The target was the transcription activator HlyU.

Target sequence: MSFLKKLFGGGGGEAPEAGSAKPAKQVEHKGFLISATPYKAEGQYQTCGIVSKEVDGVLKEHRFIRADRFAGLDDAVDISIKKGIQLVDEQGERMFG

Starting minibinder sequence: SKAMAAYYERFMGNATKADLEELLREVREMPLSDAEYLIIIRLAVKFRARRLGLKMSRAEKNAEIDRLMEAPDVKEALAGYIEMLIRIVEAQ

In silico complex, binder last:
Amino acid sequence: MSFLKKLFGGGGGEAPEAGSAKPAKQVEHKGFLISATPYKAEGQYQTCGIVSKEVDGVLKEHRFIRADRFAGLDDAVDISIKKGIQLVDEQGERMFG
Amino acid sequence: SKAMAAYYERFMGNATKADLEELLREVREMPLSDAEYLIIIRLAVKFRARRLGLKMSRAEKNAEIDRLMEAPDVKEALAGYIEMLIRIVEAQ
Repeated sequence: MSFLKKLFGGGGGEAPEAGSAKPAKQVEHKGFLISATPYKAEGQYQTCGIVSKEVDGVLKEHRFIRADRFAGLDDAVDISIKKGIQLVDEQGERMFG
Repeated sequence: SKAMAAYYERFMGNATKADLEELLREVREMPLSDAEYLIIIRLAVKFRARRLGLKMSRAEKNAEIDRLMEAPDVKEALAGYIEMLIRIVEAQ
């Protein structure tokens, strides 16, 4: 019996797809745009965002999800931005692969 | 969902070596989204803490989850983590 089917088999409806296109907040850091896109899961907001930059005329994007959840949206936004800044500081353009 | 919650609780209490070996195979063979990786990794981190009797705070578990999610190759990092879990179960 597949573990992943058992784990995700009842996961219809509110799955955290890449569905939210409108960021709650955006911050520019070292030429990168960090967009906070937390989403509601199980009554809390999941830490989530996108880091983007135009490189040689091409828009590059890197989506990230992190473990922290918050009852308040503002807290999730703040931490999503912080995690995006950390990504930029640690990886720079290497995050784009 | 209620089925996912029940399965999640069963995994945390009852996973055998064979269950972990199947999970490892599926992680290596199946495409997974970031959200799916987050769910599996959180489960794996909680499983390890429980099996080893570790008293980890929520913040400590979340830091461990984040380190795996930040890996250059999350699939391979998770696969290695599951291999470690299998060794823990074998030793018990």

All structures and binding effects described here, however plausible, were computed rather than measured.

The first candidate carried N62M, in binder helix 4, and was predicted to bind the target far less readily than the starting design. N62 had rested against target A67 and hydrogen-bonded to target D68. Methionine touched both residues but lost the hydrogen bond, and contacts around binder helix 1 also shifted. The likely lesson was that nonpolar contact could not replace an amide's polar interaction beside an acidic residue. N62 was kept.

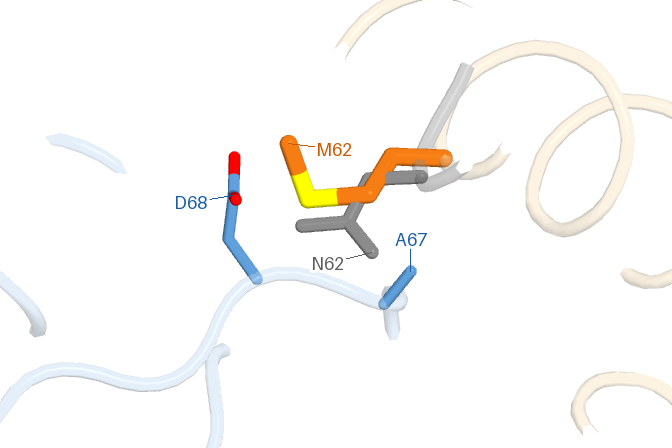
N62M is shown with the old side chain in gray, the new one in orange, and target A67 and D68 in blue. In every panel, a dashed line is a polar contact in that particular model; the description keeps to bonds found in a majority of the models.

The E70D candidate, also altered in helix 4, probably bound less strongly than the start, according to the prediction. E70 had formed a salt bridge with target R66 while lying near the like-charged target E90. Aspartate, one methylene shorter, only grazed R66, so it seemed to retain the charge without the compensating ion pair. The mutation was dropped.

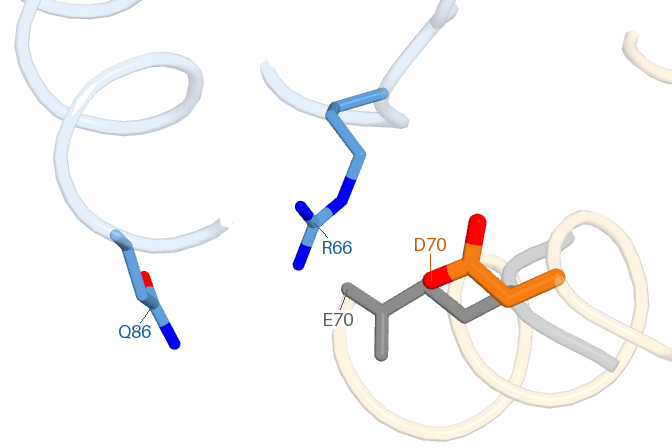
E70D is shown with target R66 and Q86.

E26Q, in helix 2, was expected to bind about as tightly as the start. E26 had hydrogen-bonded to target S2 and to the backbone of target F3 and L4. Glutamine kept the bonds to S2 and L4 and lay against F3 instead of bonding to it. A neutral polar group apparently sufficed, but with no clear gain, E26 stayed.

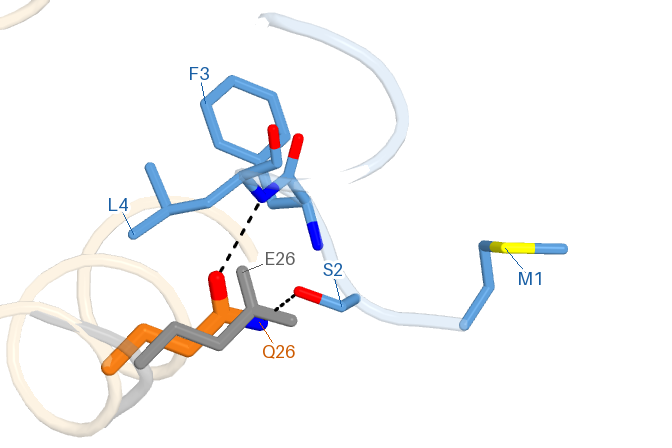
E26Q is shown with target M1, S2, F3 and L4.

When R42L, in helix 3, was set against the start, its computed binding was inferior. R42 had donated a hydrogen bond to the backbone of target A67, despite the nearby positive charge of target R69. Leucine made no lasting contact with the target. Arginine's reach and hydrogen bond were probably worth more than any relief from repulsion, and it was retained.

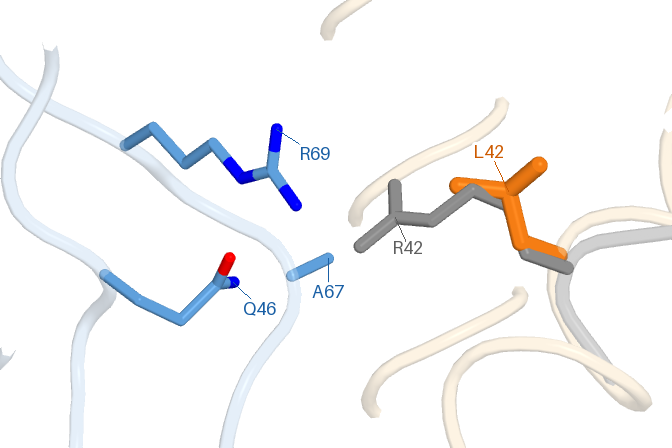
R42L is shown with target Q46, A67 and R69.

With M12F/D34L, the binder was predicted to engage the target more readily than the start. In helix 1, M12 had lacked a stable partner, whereas phenylalanine settled against target F3. In helix 3, D34 had only brushed target R63 and I65, whereas leucine packed against both of these strand residues. Helix 1 also picked up contacts with target L7, G10 and G11, although some contacts elsewhere disappeared. Either mutation could have helped by burying nonpolar surface, and their contributions could not be separated. Both were carried forward in the best design so far.

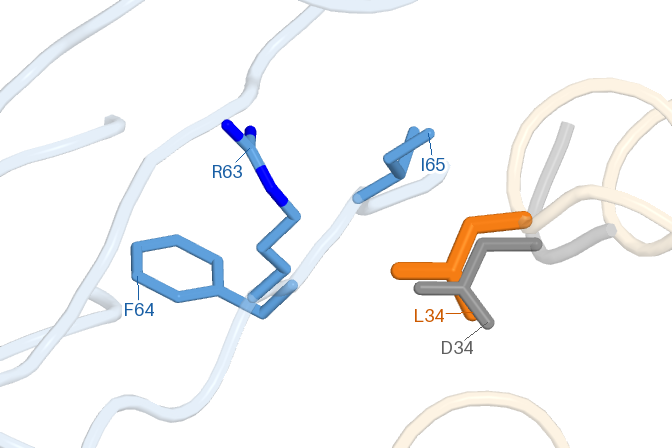
D34L is shown with target R63, F64 and I65.

Adding A35E, in helix 3, probably strengthened binding further, by the prediction. The small alanine had scarcely reached target P16, E17, Y39 and I65. Glutamate extended to lie against Y39 and I65 and formed a salt bridge with target R63. Its length and negative charge both appeared to suit this patch, and it joined the best design so far.

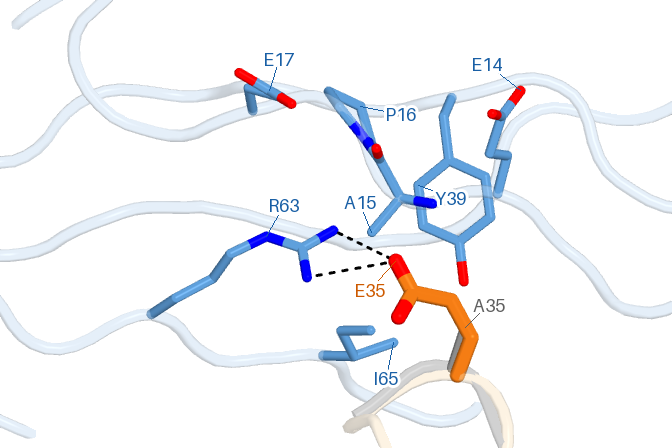
A35E is shown with nearby target residues, including P16, Y39, R63 and I65.

L43W, also in helix 3, was expected to bind about as well as the best design so far. Leucine had touched target L7, and tryptophan reached target F3 as well. However, binder Y7, F11 and L32 lost interactions with the same target helix. The larger ring may simply have traded some contacts for others, and it was not adopted.

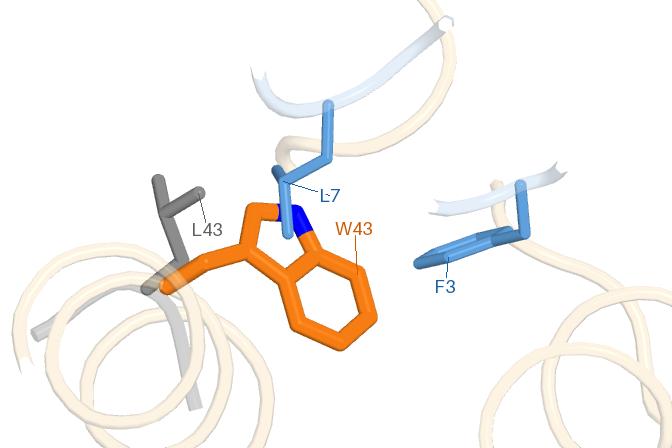
L43W is shown with target F3 and L7.

L23F, in helix 2, was compared with the best design so far, and its modelled binding was much the same. Both side chains sat against target F3 and L4, while neighboring contacts were gained and lost. The position seemed to accept either an aliphatic or an aromatic hydrophobic group. L23 remained.

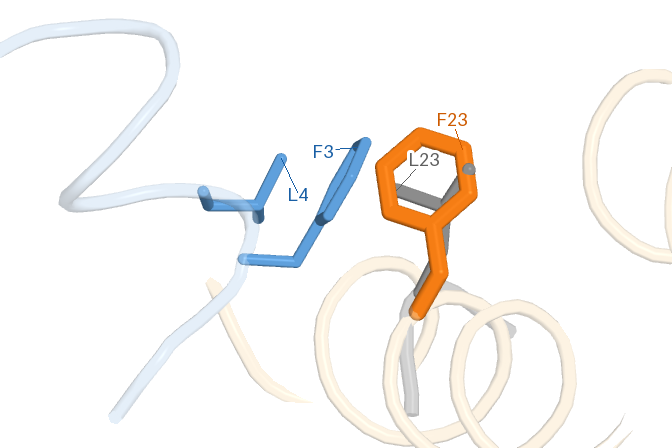
L23F is shown with target F3 and L4.

Carrying D19E, in helix 2, the binder was predicted to bind essentially as before. Either acidic side chain leaned on target F3, and the extra methylene found no new partner. The design kept D19.

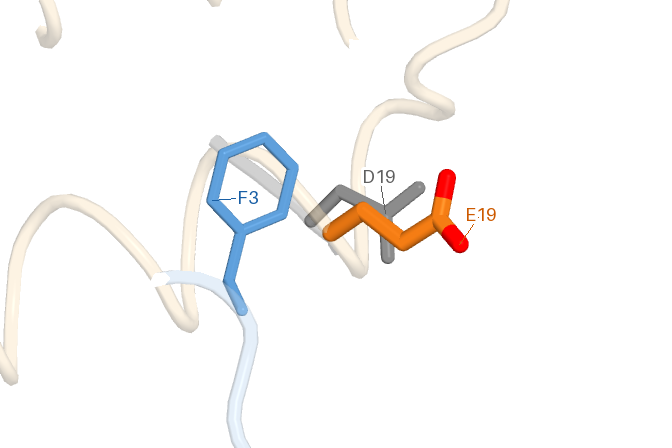
D19E is shown with target F3.

The E70S candidate probably bound more strongly than the best design so far, as modelled. Serine gave up the salt bridge to target R66, and binder E35 lost contact with target Y39. In exchange, position 70 made a hydrogen bond involving backbone with target Q91 and no longer held a negative charge near target E90. The new bond and reduced repulsion plausibly outweighed the ion pair, since exposed salt bridges compete with water and often contribute little. E70S was carried forward.

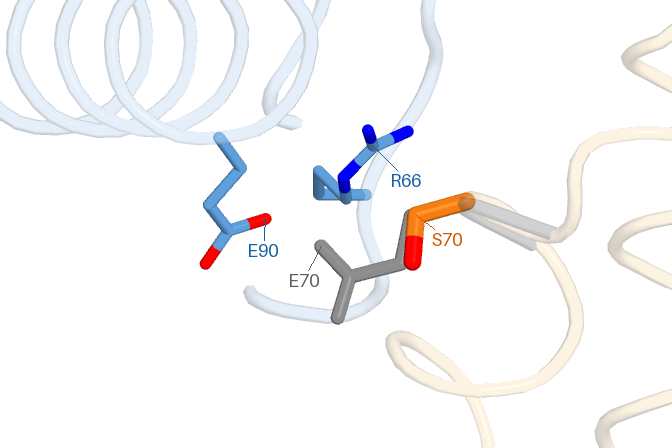
E70S is shown with target R66 and E90.

L34R, in helix 3, was expected to bind far less tightly than the new best design so far. Leucine had covered target R63, F64 and I65. Arginine hydrogen-bonded to the backbone of R63 but stayed packed only against I65. Lost nonpolar contact and a positive charge near R63 were both plausible causes. Together with the sparse contacts of the original aspartate, this suggested that the position favored a hydrophobic side chain over either charge. L34 was kept.

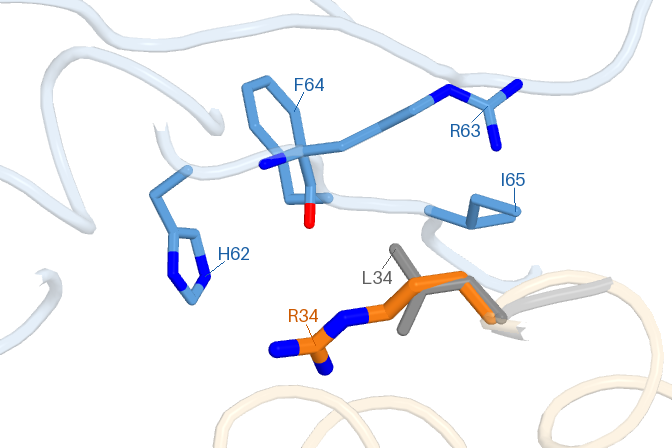
L34R is shown with target H62, R63, F64 and I65.

Set against the best design so far, A44S in helix 3 gave practically indistinguishable computed binding. Neither alanine nor serine held a consistent contact with the target, so the added hydroxyl presumably had nothing to offer the interface. A44 stayed.

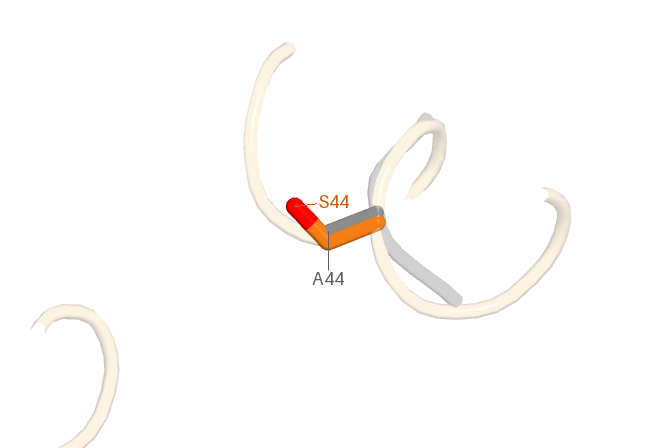
A44S is shown with no target residue close enough to be drawn.

With S70D, the binder was predicted to bind the target far less readily. Aspartate lost the hydrogen bond to target Q91 and this time did form a salt bridge with target R66, but binder D66, a helical turn away, lost its own bridge to target K83. A new ion pair had apparently come at the expense of more useful interactions. Serine had now outperformed both acidic residues here, and it was retained.

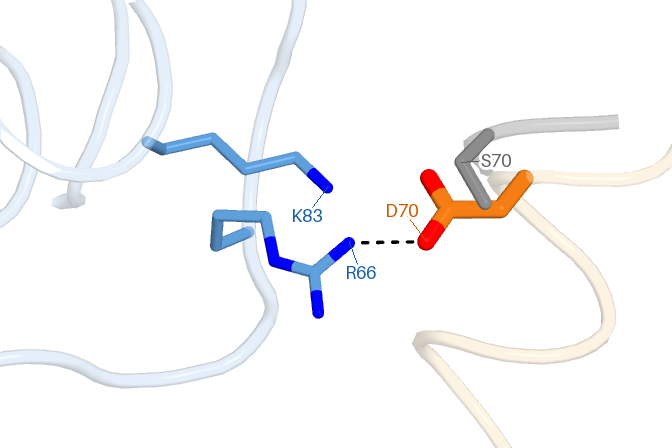
S70D is shown with target R66 and K83.

The D66Y candidate, altered in helix 4, probably bound far less strongly, judging by the prediction. D66 had lain against target R66, hydrogen-bonded to the backbone of target A67 and paired with target K83. The tyrosine variant could not be placed reliably on the target, so its contacts were unknown. A bulky, neutral ring may have been unable to sustain that compact polar network. D66 was kept.

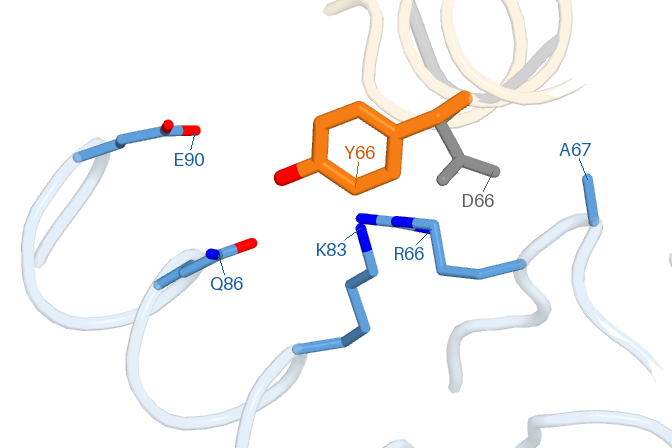
D66Y, laid onto the earlier design's pose, is shown with target R66, A67, K83, Q86 and E90.

I39L, in helix 3, was expected to bind about as tightly as the best design so far. Both isomers rested on target F8, suggesting that the branch point of the side chain mattered little. I39 remained.

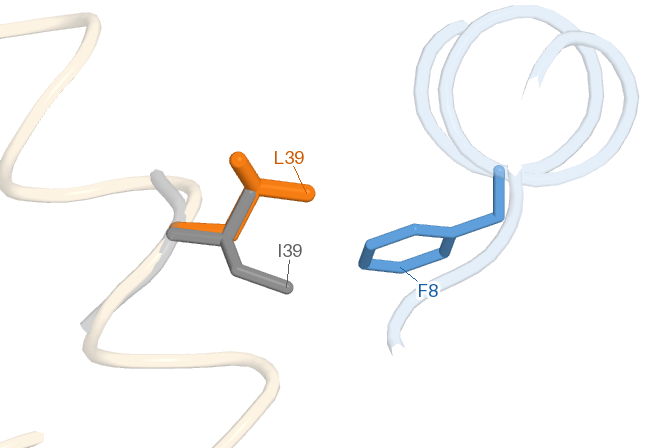
I39L is shown with target F8.

When F11L, in helix 1, was weighed against the best design so far, its predicted binding was comparable. Leucine preserved the contacts with target F3, K6 and L7, although binder Y7 lost touch with target G10, and binder E22 with target F3. An aromatic ring did not appear essential, but the mutation offered no advantage and was left out.

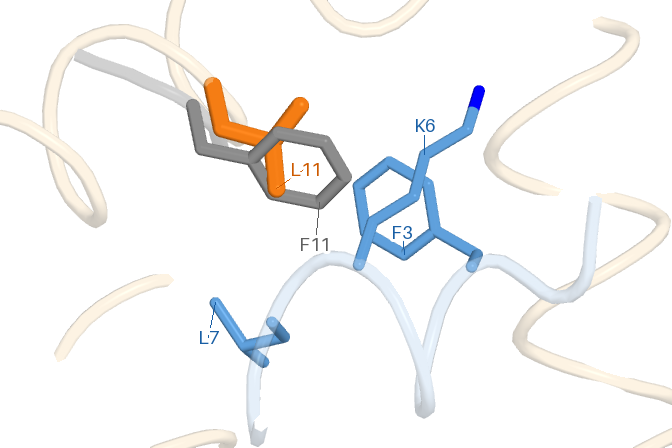
F11L is shown with target F3, K6 and L7.

Given F11Y instead, the binder was again predicted to bind much as before. Tyrosine met the same target residues, F3, K6 and L7, with no new hydrogen bond to the target, and binder E22 lost its contact with F3. The hydroxyl seemed tolerated but unused, and F11 stayed.

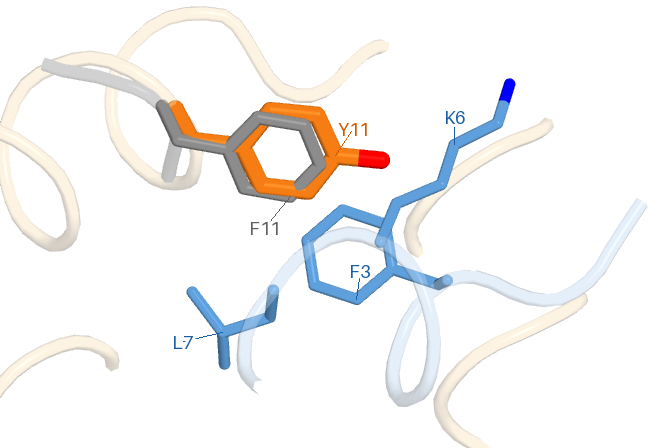
F11Y is shown with target F3, K6 and L7.

The best design overall carried M12F/D34L/A35E/E70S. It was predicted to bind far better than the start, with a confidently modelled interface.

Final sequence: SKAMAAYYERFFGNATKADLEELLREVREMPLSLEEYLIIIRLAVKFRARRLGLKMSRAEKNAEIDRLMSAPDVKEALAGYIEMLIRIVEAQ

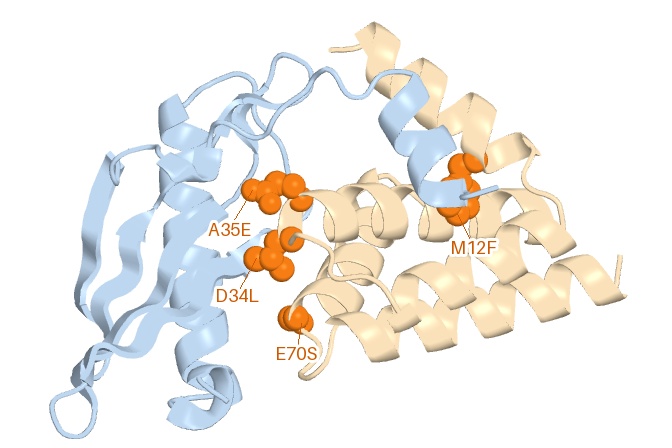
The final complex is shown with the target in pale blue, the binder in pale orange, and the side chains that differ from the start as orange spheres.

Taken together, the predictions favored a binder that covered the target's N-terminal F3, L4, L7 and F8 with hydrophobic side chains, including those at binder positions 11, 12, 23, 39, 40 and 43. Exact shape mattered little among the substitutions tried at 11, 23, 39 and 43, and phenylalanine at 12 was tested only alongside leucine at 34. At the edge of this patch, either glutamate or glutamine at 26 supplied hydrogen bonds. Against the target strand from R63 to I65, the favored pairing was a nonpolar leucine at 34 and an acidic glutamate at 35.

Around the target loop from R66 to R69 and the nearby K83 and Q91, the predictions favored specific polar groups on the binder: a long hydrogen-bond donor at 42, an amide at 62, a compact acid at 66 and a small, neutral serine at 70. They argued against replacing the polar groups at 42, 62 or 66 with nonpolar or aromatic side chains, placing a positive charge at 34, or putting an acid at 70, even when it made a salt bridge.